A tryptophan sits in a loop of this alphaproteobacterial RNA pyrophosphohydrolase, with prolines and isoleucines on one side and basic residues on the other. Our 63-residue minibinder is modelled against that loop and the neighboring strands and helices. All structures and binding effects here are computed estimates that would need experiments to confirm.

Target sequence: MSPEEIAKLPYRPCVGVVLANPKGEIFVGQRFETKEPAWQMPQGGIDPGETPREAALRELLEETGVPADLVRPEAETRDWVSYDLPHDIVPPIWKGRYRGQKQKWFLLRFLGEDGQVNIATKHPEFSEWRWLAPDAVVEQIVPFKRPVYEAVIGELKEYL

Starting binder: MEKDLNVYVLRVTKGGKKYIEVYVDLNGKYFDFDFPESDISEEVQKNIKEYFKEAFLDIYKKQ

Folding the sequences together gives this model.
Amino acid sequence: MSPEEIAKLPYRPCVGVVLANPKGEIFVGQRFETKEPAWQMPQGGIDPGETPREAALRELLEETGVPADLVRPEAETRDWVSYDLPHDIVPPIWKGRYRGQKQKWFLLRFLGEDGQVNIATKHPEFSEWRWLAPDAVVEQIVPFKRPVYEAVIGELKEYL
Amino acid sequence: MEKDLNVYVLRVTKGGKKYIEVYVDLNGKYFDFDFPESDISEEVQKNIKEYFKEAFLDIYKKQ
């Protein structure tokens, strides 16, 4: 695949969710697949026909059981953050449909009570969950995601 | 010519479907990818970590 062909490919769009309670604490969940405490915020791909905000609300529901009417969208990261694949590996990844991945993050304010969070969803992603202060999230996040979370929380902290 | 490249690979299930998550740290520059197992070639699936390491090292050498 030539550089010119790759330059015309889209990025695969993804969203992340900063779910914050009224105190400004942030929802994190522990993944089943990790052996060590490795807290993460909800994230996932955007489905065809969804806006980024719609995808964020859907991912929140799917991963935490929290429906859209229990949150208020309050902020989002200003720009997409893009991650390019090296050109040589574009064809075998995503069947050659994408040149890389891009992410946008949404701050959703939780309007409900803790008992309305239900991570025992149809396809559970988290084994347990908690609220963490913003600084604690960066410290306790799975180490390989720390750079992304520092950037996201740093950008959104004035709204927290 | 010193390189600080780390590649992390996780095999996860999302919504009942198998995914591969790949995270790359190349000299402090972060990359984040996830893709269905069905969307990558069998050759890549056999040695995902090495495949990504080699590709990202080539980019670094071309800089």

In the starting model, the binder's third strand runs past that tryptophan, target Trp94, while its second helix covers target Pro86 and Ile89. Each candidate makes substitutions in the binder and is compared with the parent sequence, the best design so far.

## Candidate 1: F35A, A55R

Binder Phe35 rests on target Ile93 and Trp94, and binder Ala55 on target Pro86 and Ile89. In simulations of the complex, this variant binds far less favorably than the parent sequence. No reliable pose emerges. Removing a ring and adding a long, charged side chain could each spoil a nonpolar contact.

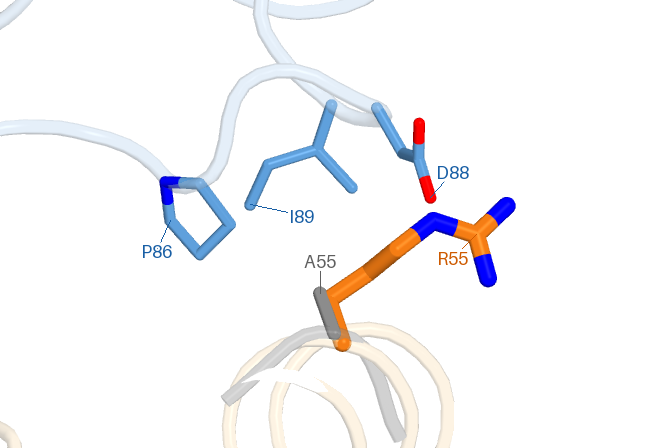
A55R, overlaid on the parent pose near target Pro86, Asp88 and Ile89, with the old side chain gray, the new one orange and target residues blue. Throughout, dashed lines are the polar contacts of just the one model drawn; the text goes by what most predictions agree on, which may be fewer bonds.

## Candidate 2: R11D, A55L

Binder Arg11 only grazes target Glu33, while Ala55 sits against the target's Pro86 and Ile89. Here the pair sharply lowers predicted binding, and the placement is uncertain. Position 55 may lack room for leucine, though reversing a charge near a glutamate could also contribute.

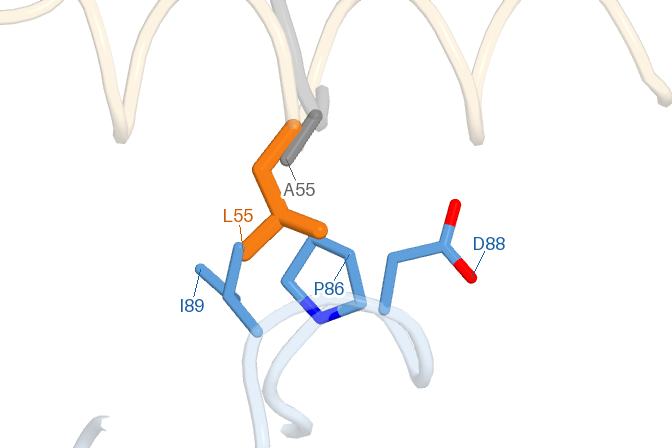
A55L, overlaid on the parent pose beside target Pro86, Asp88 and Ile89.

## Candidate 3: E21K, Y23W, Y30H, D34K

Binder Glu21 and Asp34 form salt bridges with target Arg31 and Arg12, respectively. The binder's Tyr23 touches target Phe144 and Lys145, and its Tyr30 touches target Tyr83, Pro147 and Val148. The computed affinity comes out far behind the parent's, with no dependable pose. Placing lysines opposite arginines is a plausible cause.

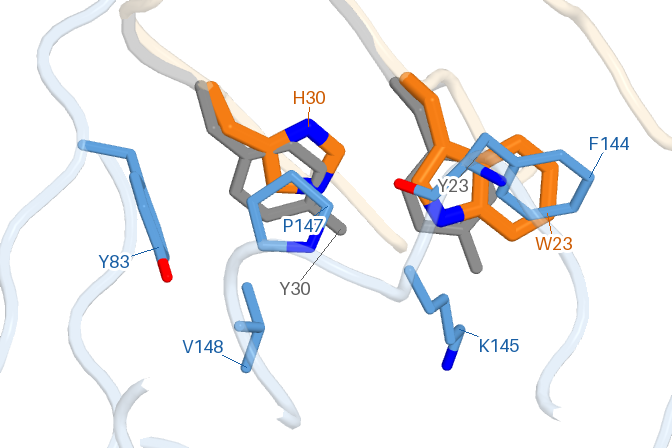
Y30H and Y23W, overlaid on the parent pose near target Tyr83, Phe144, Lys145 and Pro147.

## Candidate 4: Y30V, D34E, F35Y, D39E

Binder Tyr30 and Phe35 provide aromatic packing. Asp34 pairs with target Arg12 and hydrogen-bonds to target Gln101, while Asp39 pairs with target Lys95 and Arg97. Once these substitutions are made, the modelled interaction is badly undermined and has no trustworthy pose. Every charge is preserved, so altered shape or reach is the likelier problem.

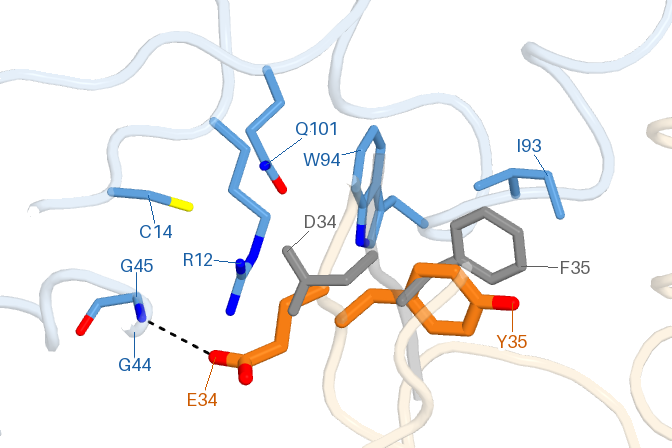
D34E and F35Y with target Arg12, Ile93, Trp94 and Gln101.

## Candidate 5: K14Y, G15N

Binder Lys14 brushes target Arg31 and Glu125, and Gly15 brushes target His123. At first pass, the prediction is that this pair hurts binding. The new tyrosine hydrogen-bonds to target Glu59 and Glu62 and lies against target Glu63 and Glu125, while the asparagine makes only glancing contact. Those additions don't explain the decline, but losing a positive charge near so many glutamates might.

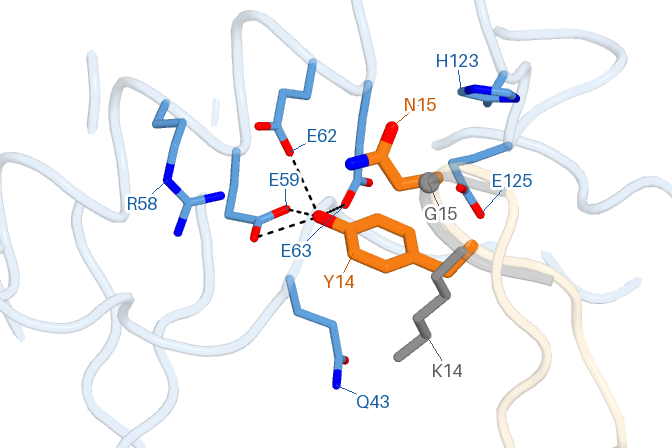
K14Y and G15N among target Glu59, Glu62, Glu63, His123 and Glu125.

## Candidate 6: G15Y, D34Y, S41M, V44I

Binder Gly15 hardly reaches the target, whereas Asp34 bonds with target Arg12, Trp94 and Gln101. The binder's Ser41 backbone and Val44 side chain both meet target Pro92. In simulations, the variant binds much less favorably and finds no convincing pose. D34Y is a natural suspect, since tyrosine cannot supply the salt bridge.

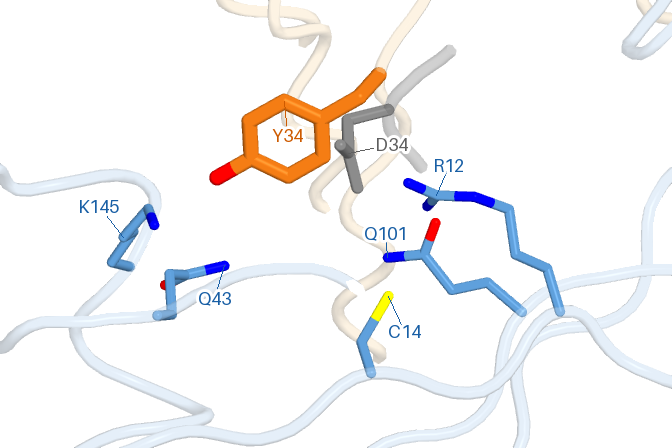
D34Y, overlaid on the parent pose near target Arg12, Gln101 and Lys145.

## Candidate 7: K14R, Y19R, E21R, I40Y

Binder Lys14 and Tyr19 touch the target lightly, Glu21 pairs with target Arg31, and Ile40 leans on target Ile93. Here predicted binding drops steeply, leaving the pose unresolved. The new arginines at 19 and 21 may be repelled by target Arg12 and Arg31.

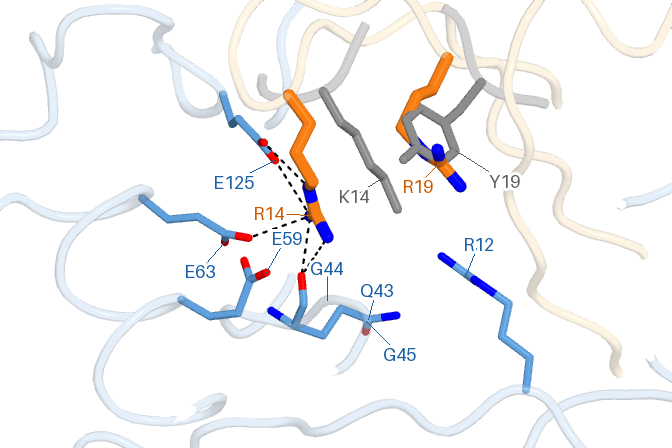
K14R and Y19R with target Arg12, Glu59, Glu63 and Glu125.

## Candidate 8: P36L, F56I

Binder Pro36 skims target Trp94, and Phe56 covers target Pro86. The predicted affinity falls well behind that of the parent sequence, without a reliable pose. Aromatic rings stack well on proline, so isoleucine may be a poor replacement. Losing Pro36 could also loosen the binder's backbone.

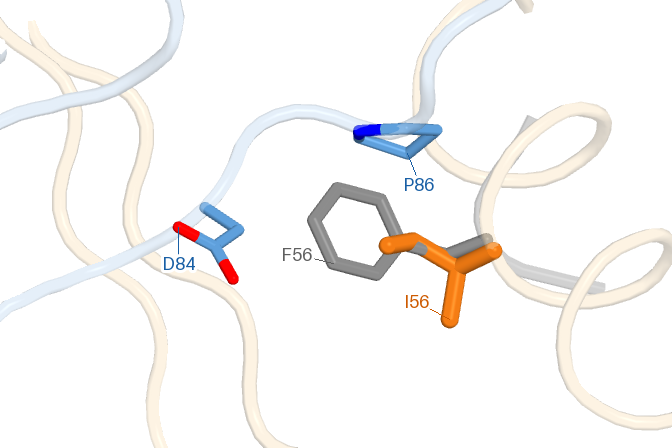
F56I, overlaid on the parent pose beside target Asp84 and Pro86.

## Candidate 9: Y19F, E21L, Y30D, F31L

Binder Tyr19 is just within reach of target Arg12, Glu21 pairs with target Arg31, and both Tyr30 and Phe31 lie against target Tyr83. With these changes made, the computed interaction is severely weakened and its geometry uncertain. Stripping the rings from around target Tyr83 and putting a charge on a nonpolar patch probably both cost something.

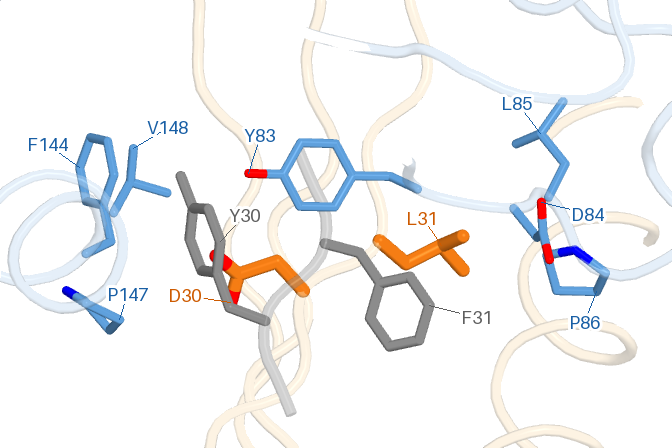
Y30D and F31L, overlaid on the parent pose near target Tyr83, Pro147 and Val148.

## Candidate 10: G15K, D39E

Binder Gly15 has only its faint contact with target His123. Asp39 makes backbone hydrogen bonds with target Trp94 and Lys95, and salt bridges with target Lys95 and Arg97. The quick read from the model is that this pair helps binding, and it becomes the parent sequence.

Binder Lys15 now forms salt bridges with target Glu59 and Glu62, despite the like charge of target Arg58 nearby. Glu39 keeps the backbone bonds and the bridge to target Arg97 but gives up the one to Lys95. Binder Ser41 also settles against target Pro92. Reaching the acidic patch seems the likelier source of the gain, though neither substitution is tested alone.

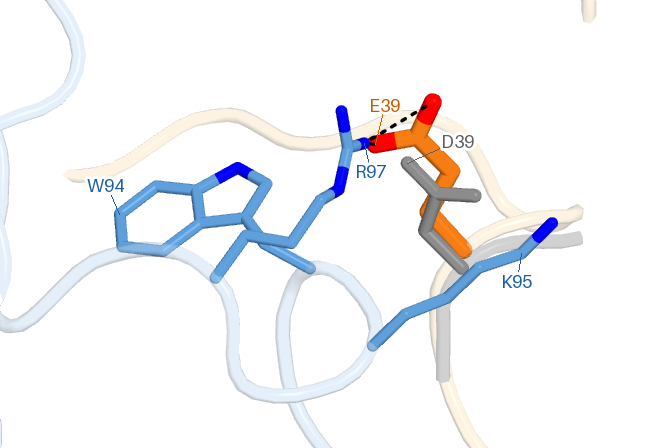
D39E beside target Trp94, Lys95 and Arg97.

## Candidate 11: R11L, Y23L, F33L, F35Y

Binder Arg11 grazes target Glu33, and Tyr23 touches target Phe144 and Lys145. Binder Phe33 lies along target Tyr83, Asp84 and Leu85, with Phe35 on target Ile93 and Trp94. The simulated variant binds far less favorably than the new parent and has no dependable pose. F35Y also appeared in candidate 4, hinting that a hydroxyl fits poorly here, but losing the Phe33 ring could matter as much.

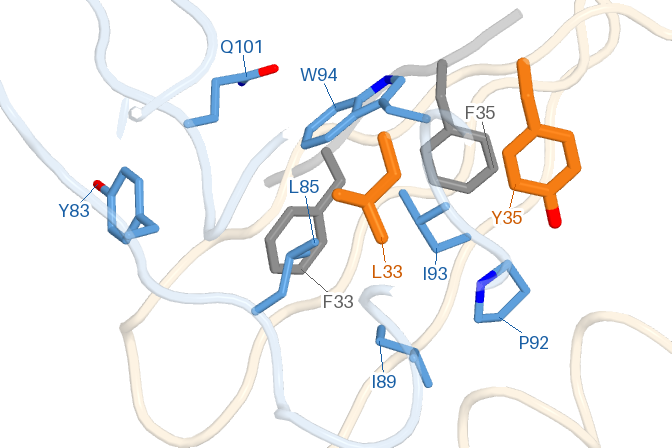
F33L and F35Y with target Tyr83, Leu85, Ile93 and Trp94.

## Candidate 12: M1Q, S41P

Binder Met1 has no lasting target contact, while Ser41 touches target Pro92 and shares a backbone hydrogen bond with it. Here predicted binding is greatly reduced, and no clear pose forms. Proline has no backbone NH to donate and restricts the loop's shape, making S41P the more probable cause.

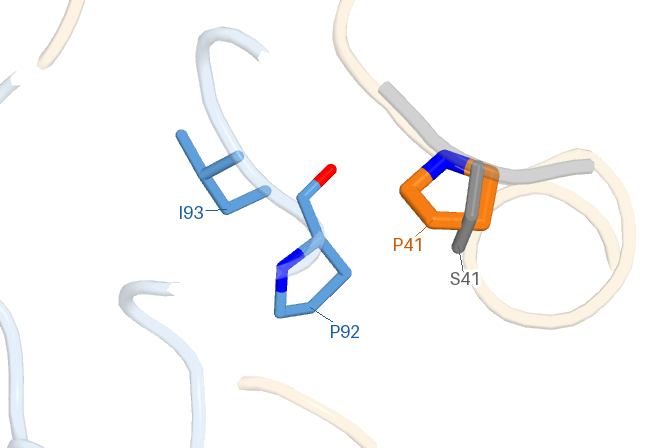
S41P, overlaid on the parent pose next to target Pro92 and Ile93.

## Candidate 13: V12T, G16D, E21W, Y23R

Binder Val12 and Gly16 make only marginal contacts. Glu21 pairs with target Arg31, and Tyr23 rests on target Phe144 and Lys145. The computed affinity trails the parent's by a wide margin, with placement uncertain. A bulky ring at 21, or a positive charge facing target Lys145, could be responsible.

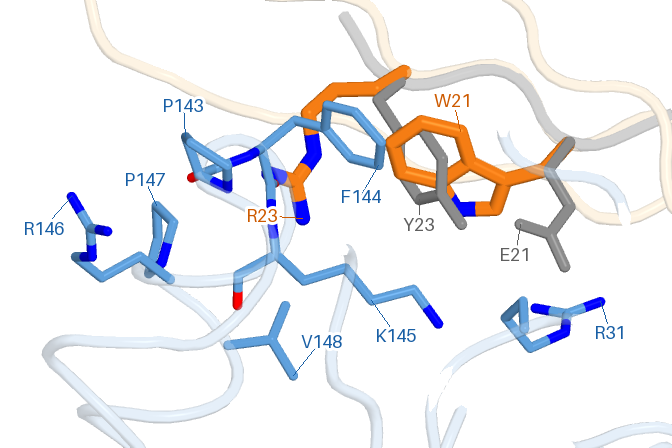
Y23R and E21W, overlaid on the parent pose near target Arg31, Phe144 and Lys145.

## Candidate 14: Y30L, F35V

In the parent, binder Tyr30 spans target Tyr83, Phe144, Lys145, Pro147 and Val148, while Phe35 covers target Ile93 and Trp94. Once both rings are replaced, the modelled interaction is heavily undermined.

Binder Val35 keeps the same partners, but Leu30 now lies on target Val142 and Phe144. The binder's Asp32 loses its packing on target Tyr83, its Asp34 a hydrogen bond to target Gln101, and its Phe52 contact with target Leu85. Binder Lys15 gains a salt bridge to target Asp47. These scattered changes suggest that the rings help hold the whole binder in position.

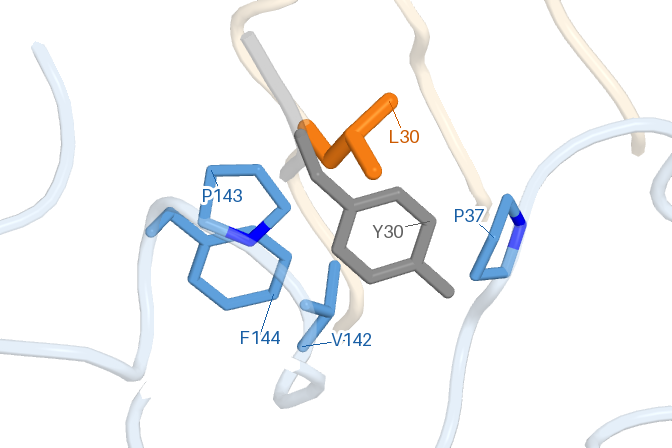
Y30L near target Val142, Pro143 and Phe144, with the old binder overlaid on the new pose.

## Candidate 15: Y8K, L10F, E21N, F52L

Binder Tyr8 packs against target Phe144, which Leu10 just reaches. Glu21 pairs with target Arg31, and Phe52 sits among target Leu85, Ile89 and Ile93. On a quick look, this set is predicted to hurt binding badly, and it yields no reliable pose. Removing aromatic rings from separate hydrophobic patches may be too costly.

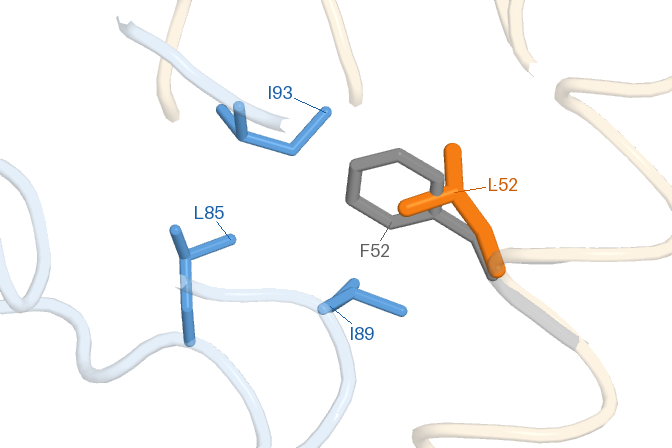
F52L, overlaid on the parent pose among target Leu85, Ile89 and Ile93.

## Candidate 16: E39Y, F56Y

Binder Glu39 lies against target Trp94 and Lys95 and pairs with target Arg97, while Phe56 covers target Pro86. In simulations, this variant binds much less favorably than the parent sequence, with no settled pose. Tyrosine at 39 cannot form the salt bridge that either acid provides, a likely reason, although the added hydroxyl at 56 may contribute.

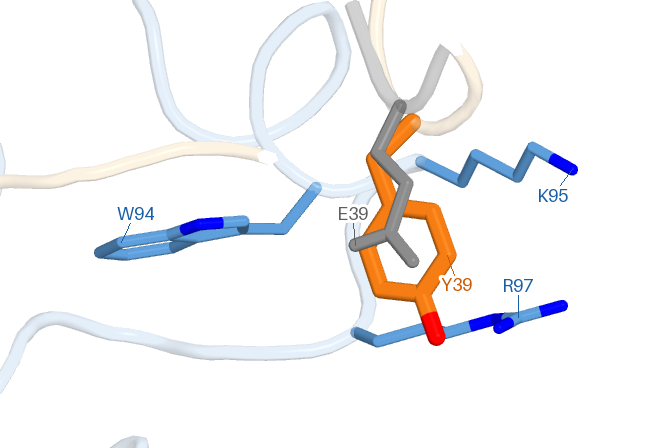
E39Y beside target Trp94, Lys95 and Arg97.

## Candidate 17: Y23L, F31W, Y51F, I59A

Binder Tyr23 touches target Phe144 and Lys145, and Phe31 touches target Tyr83. In the binder's second helix, Tyr51 only brushes target Ile89, and Ile59 meets target Pro86. Here the substitutions raise predicted binding, and all are carried into the new parent sequence.

Binder Trp31 stays on target Tyr83 and adds a hydrogen bond to the backbone of target Asp84, something phenylalanine cannot offer. Phe51 packs against target Ile89 and Pro92, while the smaller Leu23 and Ala59 still reach target Phe144 and Pro86, respectively. Binder Asp32 gains a salt bridge with target Lys145, perhaps using room freed at position 23.

Elsewhere, binder Thr13 gains a backbone hydrogen bond to target Arg31, and Glu21 trades its bridge to that arginine for a hydrogen bond to target Gln40. The binder's Tyr30 and Phe52 lose contact with target Phe144 and Leu85, respectively. No single substitution can take the credit, but Y23L alone evidently need not cause the drop seen in candidate 11.

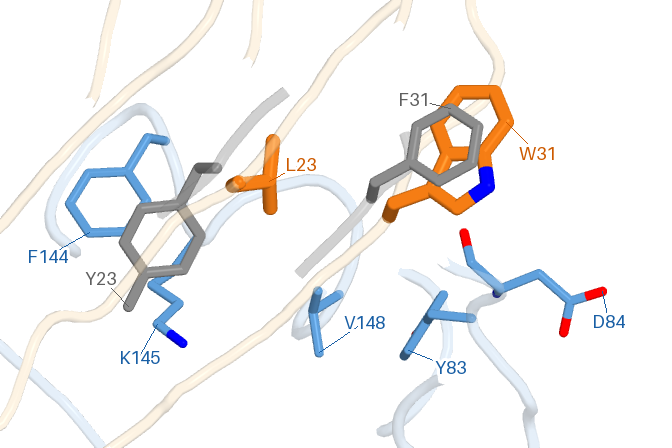
Y23L and F31W with target Tyr83, Asp84, Phe144 and Lys145.

## Candidate 18: W31Y, F33Y, S38D, F56W

Binder Trp31 touches target Tyr83 and bonds to the target's Asp84 backbone, with Phe33 packed alongside. Ser38 skims target Lys95, and Phe56 covers target Pro86. Set against the parent sequence, the predicted affinity comes out behind.

Binder Tyr31 loses the hydrogen bond, although Tyr33 makes one to the same residue's backbone. Asp38 still hardly touches target Lys95. Trp56 stays on target Pro86, but binder Ala55 loses that contact, possibly crowded out by the larger ring.

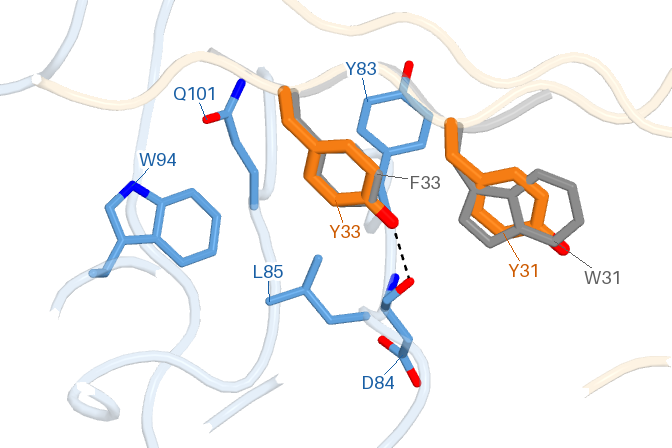
F33Y and W31Y with target Tyr83, Asp84, Leu85 and Trp94.

## What this target wants

The best design overall is candidate 17, which carries G15K, Y23L, F31W, D39E, Y51F and I59A. It is predicted to bind far better than the start, with a confidently modelled interface.

Final binder: MEKDLNVYVLRVTKKGKKYIEVLVDLNGKYWDFDFPESEISEEVQKNIKEFFKEAFLDAYKKQ

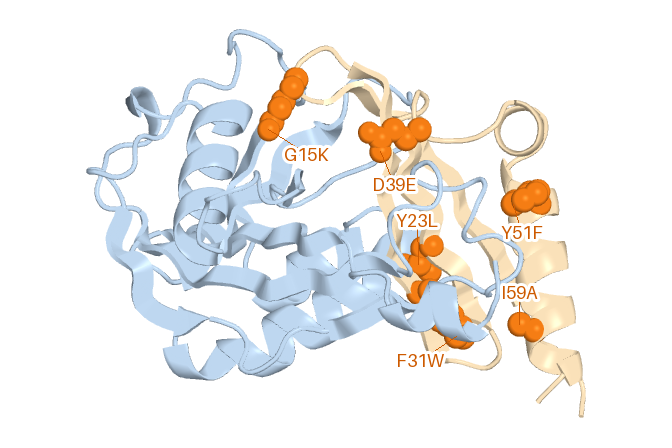
The final complex, with the target pale blue, the binder pale orange and side chains that differ from the start shown as orange spheres.

The predictions favor an aromatic third strand in the binder: Tyr30, Trp31 and Phe33 around target Tyr83, and Phe35 on target Ile93 and Trp94. Between the rings, binder Asp32 and Asp34 answer target Lys145 and Arg12 and hydrogen-bond to target Gln101.

Around that strand, they favor an acid at binder position 39 for target Arg97, a lysine at 15 for target Glu59 and Glu62, and a backbone at 41 that can bond with target Pro92. The target's Pro86 and Ile89 stretch suits phenylalanines at binder positions 51, 52 and 56, with alanines at 55 and 59. Binder Tyr8, Leu10 and Leu23 cover target Phe144.

The models disfavor designs that shrink the third strand's rings, replace Asp34, enlarge Ala55, put proline at 41 or face the target's arginines with positive charges. Because every substitution comes with others, these are inferences about individual positions, and whether any of these designs really binds remains unknown.